The target is a protein tyrosine phosphatase from Hyphomicrobiales.

Target sequence: MAFLPATLMTGIHFSRIILTDNFHEVVPGQLYRSAQPSGADLSDYKSRYGIRTVVNLRGEGRSAWYREEAETTAREGLVLINFRMSAYRALTLEESRALVAILRDAPKPILIHCKSGADRTGLASVIYESQIAGKDEKTAERQLSIAFGHFAVPFLSSAYAMDESWKDFEATLDGLDQQPKT

Starting minibinder: QNFHFSEKEEMLIILILSFMMYILSLIYKAVKKAGGPGAEEIQKMIKDEYEELKKLREYYDEQ

This is the structural model for those sequences.
């Protein structure tokens, strides 16, 4: 009995994400987020929200989705900015600064997307709200949550990182710190 | 014949994999907190499955 309501709620949540293409207004008039848009989606978002810039976090390529996006943005007069990210590697400081600069300088409103619109897009939305829109960190962090389909947390990575930290500490115990690196 | 998934189908696959990985993470945390006999073996089994799902999700996500 208890599993039926949870299963239904999960199914409704997934269905909403898929059917809406995970589209959300992050900061109305400034930033919108989604999963991979179709050409028709891009035209619709331009018409309804006045999108001026598309920030593609999947990067450019030769896939059908990229060719459709590039063709549609060119046809619709949208700025297309390709900024490749991986959902499985943290941004470097240089990459973070570059992303902030793109988001600050690009013509607004911006549509930002990746494949699922949850992980890379969520991180970029947190960065926008905190660094550009002036939202407090706690408010901004909601952009990277299960509400948008972001389920990945580094629980296992954190536990494993603690094991590696201990291992590294053991190597430096009591005068074993002997490696000046040149 | 083409067994490739559409962008929407791959998005759904990524969502399901992400949810399964999240559930495994919760179970891992609960087993670690409870401890007891066999907890470390169970934790390893969960971690191995989590890593397998992560590789599969990465495959669909990076296309």
């Amino acid at each position: 009995m208890a599993f039926l309501p949870a299963t239904l709620m999960t199914g409704i949540h997934f269905s909403r994400i898929i059917l809406t293409d995970n589209f959300h207004e992050v900061v109305p008039g400034q930033l919108y987020r989604s999963a991979q848009p179709s050409g028709a989606d891009l035209s619709d978002y331009k018409s309804r929200y006045g999108i001026r810039t598309v920030v593609n976090l999947r990067g450019e390529g030769r896939s059908a989705w990229y060719r459709e996006e590039a063709e549609t943005t060119a046809r619709e007069g949208l700025v297309l900015i390709n900024f490749r990210m991986s959902a499985y590697r943290a941004l470097t400081l240089e990459e973070s600064r570059a992303l902030v600069a793109i988001l600050r300088d690009a013509p607004k409103p911006i549509l930002i997307h990746c494949k699922s619109g949850a992980d890379r897009t969520g991180l970029a939305s947190v960065i926008y709200e905190s660094q550009i829109a002036g939202k407090d960190e706690k408010t901004a962090e909601r952009q990277l949550s299960i509400a948008f389909g972001h389920f990945a947390v580094p629980f296992l990575s954190s536990a494993y990182a603690m094991d590696e930290s201990w291992k590294d500490f053991e190597a430096t115990l009591d005068g074993l710190d002997q490696q000046p690196k040149t | 014949q083409n067994f490739h998934f559409s962008e929407k189908e791959e998005m759904l696959i990524i969502l399901i994999l992400s949810f399964m990985m999240y559930i495994l993470s919760l179970i891992y945390k609960a087993v670690k907190k409870a401890g007891g006999p066999g907890a470390e073996e169970i934790q390893k089994m969960i971690k191995d499955e989590y890593e397998e799902l992560k590789k599969l999700r990465e495959y669909y996500d990076e296309q």

All structures here, and all judgments of whether a substitution raises, lowers or preserves binding, are computed rather than measured.

## Variant 1: Y22->M

With Y22->M in the binder's first helix, predicted binding comes out weaker than for the starting design. The tyrosine rests against target F151, whereas methionine only grazes that residue and target I146. A flexible chain is probably a poor replacement for a ring on this hydrophobic patch.

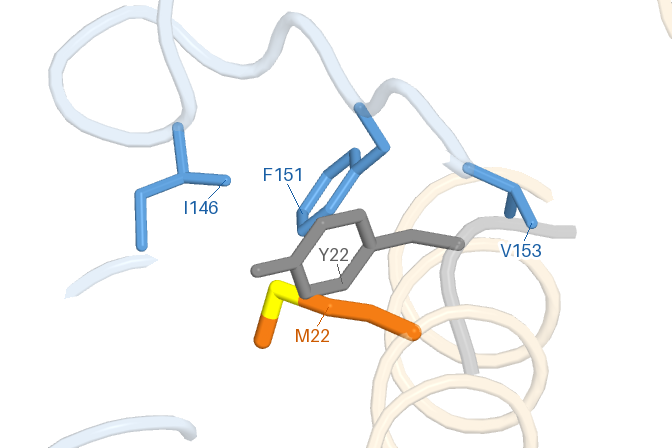
Y22->M near target I146, F151 and V153, with the old side chain gray, the new one orange and target residues blue. The close-ups each come from a single predicted structure, whose polar contacts are dashed; the discussion ignores those that don't recur across predictions.

## Variant 2: K47->D

The predicted affinity with K47->D, in the second helix, trails that of the starting design. Either side chain only brushes the target loop around L156, so local contacts explain little. Farther away, binder E7 loses its salt bridge to target R58.

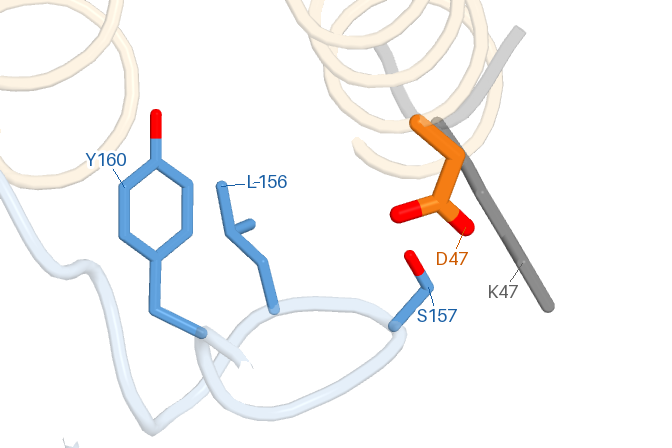
K47->D beside target L156, S157 and Y160.

## Variant 3: L12->M, L15->M, Q63->D

Combining L12->M and L15->M in the first helix with Q63->D at the C-terminus gives a variant expected to bind more loosely than the start. The methionines add contacts with target F14 and F151, respectively, but binder position 63 loses its backbone hydrogen bond to target R58. The blame cannot be assigned from this variant alone.

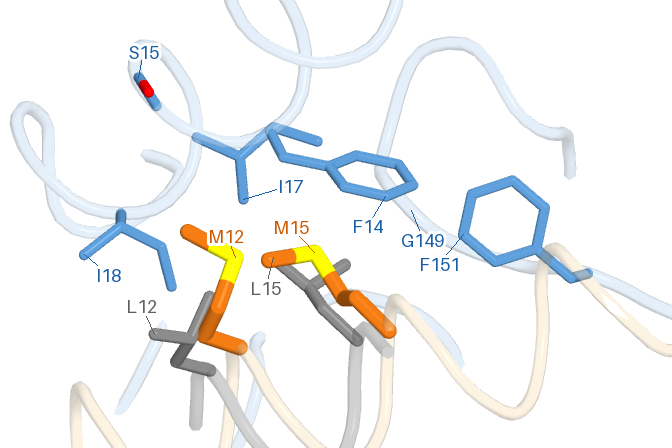
L12->M and L15->M among target F14, I17, I18 and F151.

## Variant 4: M11->I

The first-helix substitution M11->I strengthens predicted binding and is carried forward. Methionine touches target I17, I18, A35 and S116; isoleucine keeps I18 and S116 and adds target K115. Its shorter, branched side chain may fit with less loss of flexibility, though the contacts alone do not establish why it helps.

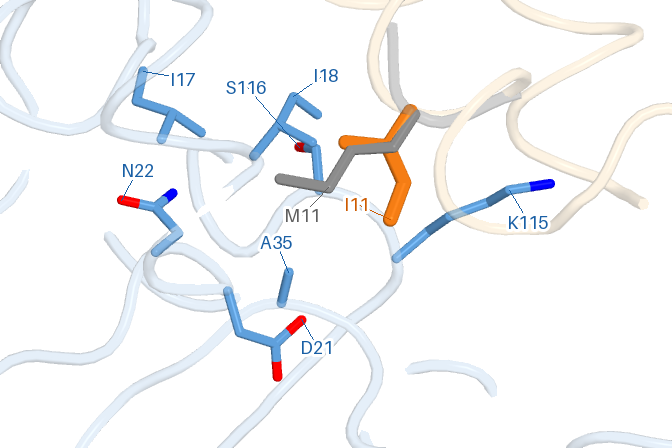
M11->I with target I17, I18, A35, K115 and S116.

## Variant 5: L12->M

With L12->M alone, computed binding comes out about equal to the best design so far, and leucine stays. Both side chains lie against target F14 and I18, which seem to accept either hydrophobic shape. This hints that the other substitutions caused the loss in variant 3, although the background now differs.

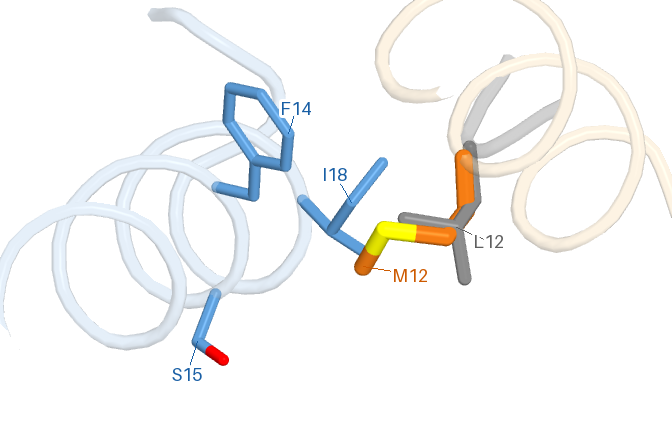
L12->M next to target F14, S15 and I18.

## Variant 6: F19->W

The modelled affinity with F19->W falls below that of the best design so far. Both rings reach from the first helix to target T10, F14 and F151. Tryptophan thus brings bulk without new partners and may fit less comfortably, but the contacts show no clear cause.

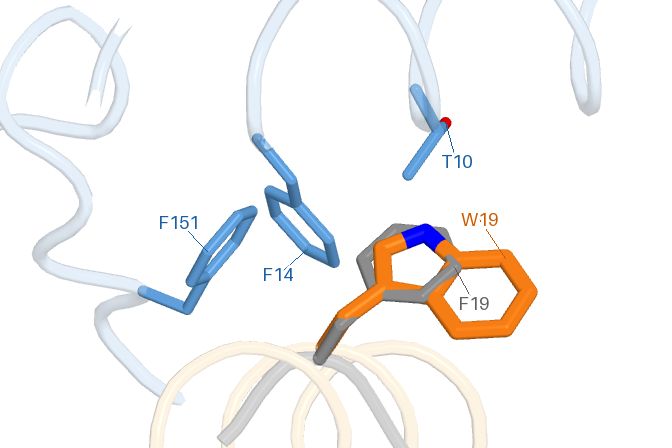
F19->W facing target T10, F14 and F151.

## Variant 7: R57->Q

As for R57->Q in the second helix, it is predicted to bind much like the best design so far and is not kept. Glutamine preserves the hydrogen bond and packing with target Y88 while giving up target A159. Arginine's charge appears dispensable in this background.

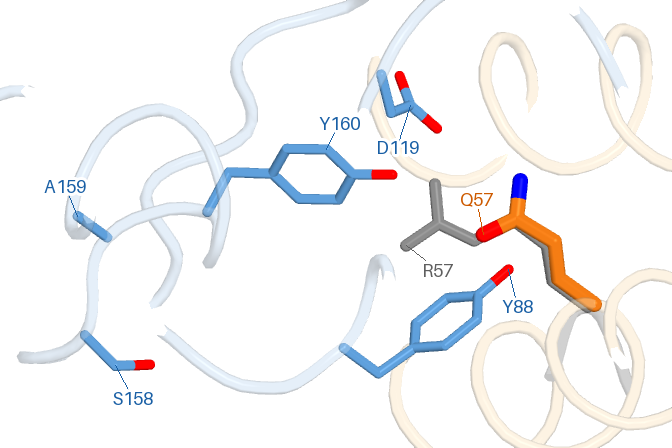
R57->Q near target Y88, D119 and A159.

## Variant 8: L15->Y

In the first helix, L15->Y strengthens modelled binding and joins M11->I in the best design so far. Tyrosine retains leucine's contacts with target F14, I17, I18 and G149, and adds hydrogen bonds to target N22 and the backbone of target S116. The site seems to suit a hydrophobic ring with a polar tip. The binder also shifts on the target, so the gain may not be purely local.

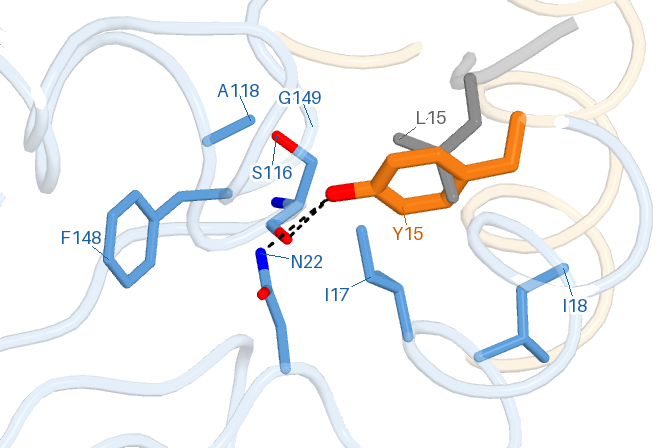
L15->Y among target I17, I18, N22, S116 and G149.

## Variant 9: I14->L, I23->L, K29->L

With I14->L, I23->L and K29->L along the first helix, predicted binding comes out far weaker than for the best design so far. Position 14 moves from target S116 to K115, position 23 lets go of target T7, and position 29 settles against target F155. The binder shifts, and its Y15 loses the hydrogen bond to target N22. Side-chain branching may matter, but no substitution is tested separately.

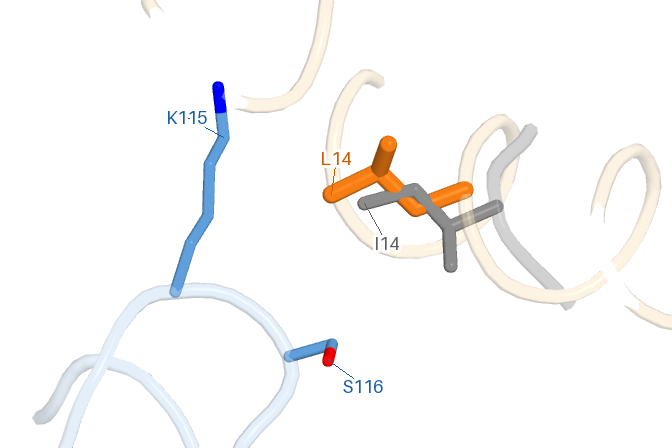
I14->L beside target K115 and S116.

## Variant 10: E58->I

The computed affinity with E58->I, in the second helix, roughly equals that of the best design so far. Isoleucine keeps the contact with target Y88 and adds target A87 and Y160, while binder Y50 loses its hydrogen bond to that same Y160. These effects may cancel, and glutamate stays.

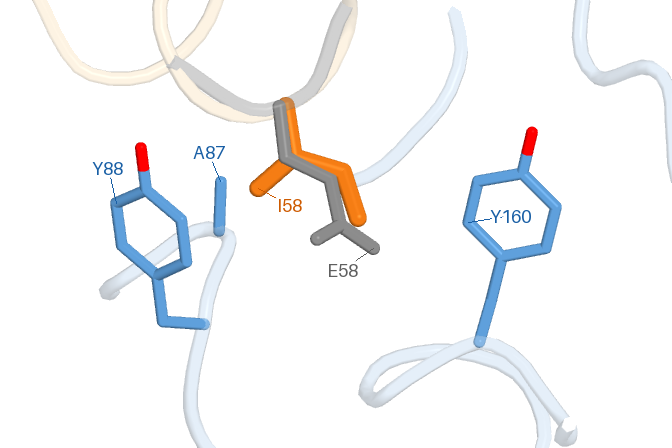
E58->I with target A87, Y88 and Y160.

## Variant 11: L26->E

Given L26->E in the first helix, the binder is expected to hold the target about as well as before, so leucine is retained. Leucine only skims target T7, and glutamate leans on target F3. The position is probably peripheral enough to tolerate a charge.

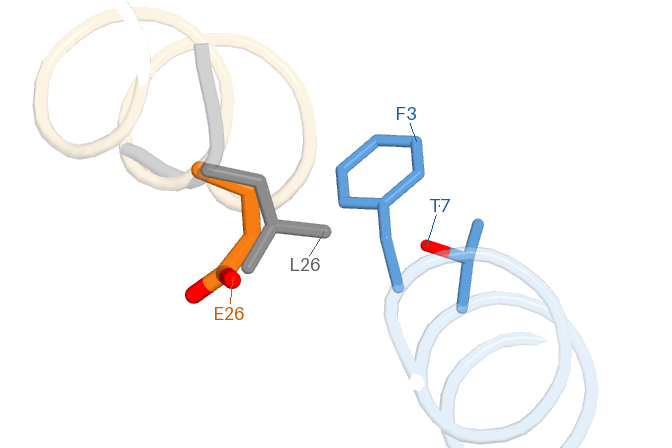
L26->E near target F3 and T7.

## Variant 12: E10->R

The first-helix charge reversal E10->R greatly weakens predicted binding. Glutamate forms a salt bridge with target K115, whereas arginine puts a positive charge beside that lysine. Trading attraction for repulsion is the likely cause, and binder E7 also loses contact with target W65.

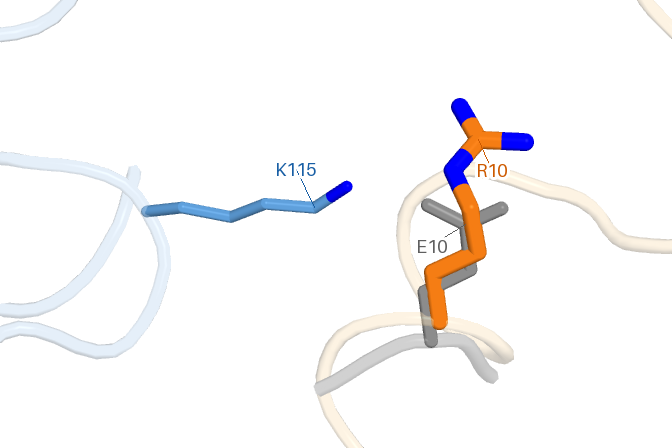
E10->R opposite target K115.

## Variant 13: D61->R

With D61->R near the end of the second helix, computed binding comes out far weaker than for the best design so far. Aspartate hydrogen-bonds to target S116 and forms a salt bridge with target R120, despite lying near target D119. The variant cannot be placed reliably, so its contacts are unknown. Repulsion from target R120 and added bulk are both plausible causes.

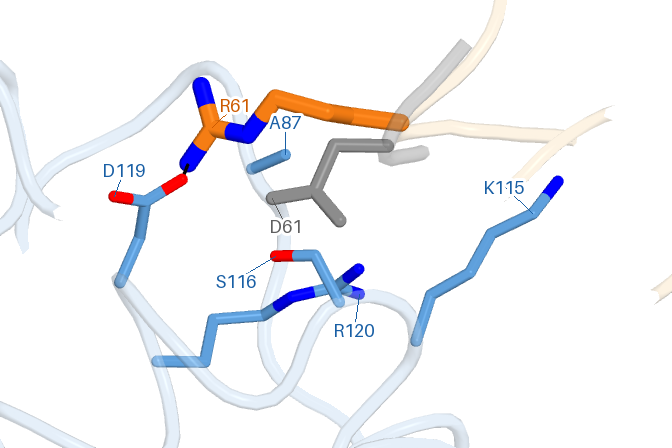
D61->R at the site of target S116, D119 and R120.

## Variant 14: I16->L, Y22->F, K54->D

The predicted affinity with I16->L, Y22->F and K54->D exceeds that of the best design so far, and all three are carried forward. In the first helix, position 16 has no lasting target contact before or after, while F22 keeps target T10 and F151 and adds I146.

In the second helix, D54 gives up target Y160 but hydrogen-bonds to both the side chain and backbone of target S158. A short carboxylate often suits such a loop. Either local gain could contribute, but neither is isolated, and the improvement comes despite binder Y15 losing its bond to target N22.

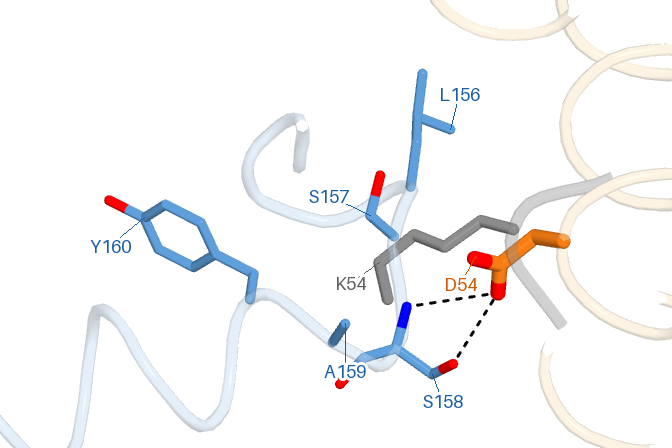
K54->D along target L156, S157, S158, A159 and Y160.

## Variant 15: E7->H, E10->D, S18->A

Carrying E7->H, E10->D and S18->A in its first helix, the binder is expected to bind far more loosely than the best design so far. Beforehand, binder E7 and E10 form salt bridges with target R58 and K115, respectively, and binder S18 touches target F14. No trustworthy arrangement emerges for the variant. Removing one acid and shortening the other could disrupt both bridges, though the alanine may contribute too.

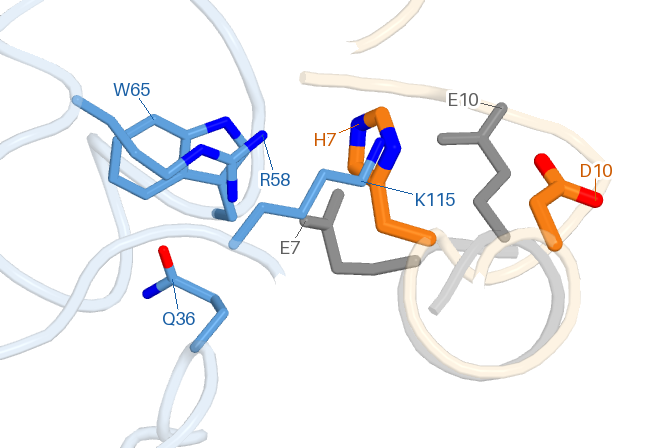
E7->H and E10->D laid onto the earlier design's pose, near target Q36, R58, W65 and K115.

## Variant 16: Y15->H, K29->I, E58->I

Spanning both helices, Y15->H, K29->I and E58->I leave predicted binding about as it is and are not adopted. Histidine keeps the hydrogen bond to the target S116 backbone but loses target F14. Position 29 makes no consistent contact either way, and I58 trades a hydrogen bond to target S158 for packing against it.

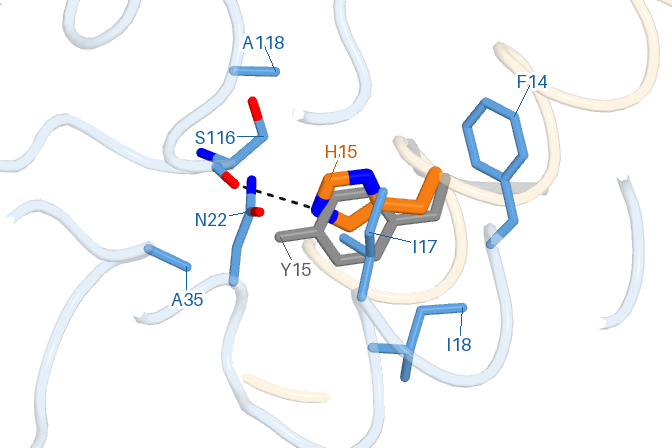
Y15->H among target F14, I17, I18 and S116.

## Variant 17: Y15->H

With Y15->H alone, modelled binding again comes out about equal to the best design so far, and tyrosine stays. The smaller ring loses target F14 but still touches target I17 and I18 and bonds to the target S116 backbone. This suggests that a ring able to hydrogen-bond matters more than tyrosine specifically.

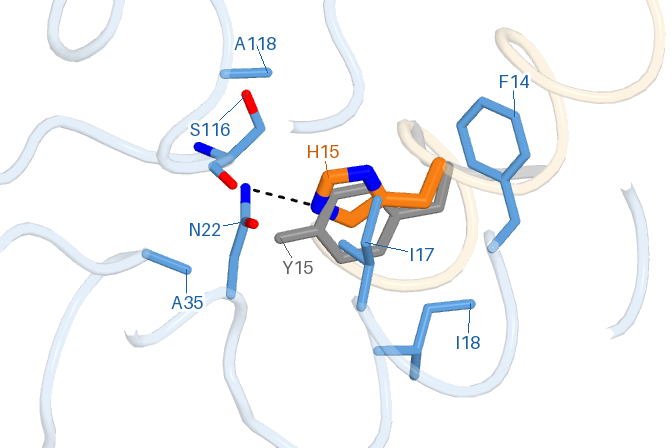
Y15->H alone, with target F14, I17, I18 and S116.

## What this target wants from a binder

The best design overall is variant 14, which carries M11->I, L15->Y, I16->L, Y22->F and K54->D and is predicted to bind far better than the start, with a confidently modelled interface.

Final sequence: QNFHFSEKEEILIIYLLSFMMFILSLIYKAVKKAGGPGAEEIQKMIKDEYEELDKLREYYDEQ

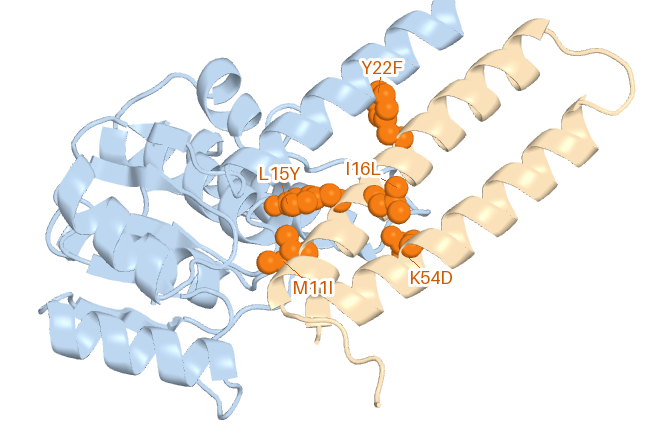
The final complex, with the target pale blue, the binder pale orange and side chains that differ from the start as orange spheres.

The predictions favor a hydrophobic face on the binder's first helix, laid against target F14, I17, I18 and F151. Binder position 15 does best with a ring that can hydrogen-bond to the target S116 backbone, either tyrosine or histidine. Isoleucine is preferred to methionine at 11, phenylalanine to tryptophan at 19, and apparently an aromatic ring to methionine at 22.

Around that face, the predictions favor acids: binder E7, E10 and D61 pair with target R58, K115 and R120. On the second helix, the aromatic Y50 and the short, acidic D54 engage the target stretch from F151 to S158, though their individual contributions are untested.

Binder positions 12, 26, 57 and 58 tolerate the alternatives tried. The clearest thing to avoid is arginine at 10 or 61. The combined substitutions at 7, 10 and 18, and at 14, 23 and 29, also bring large predicted losses, even though several look conservative.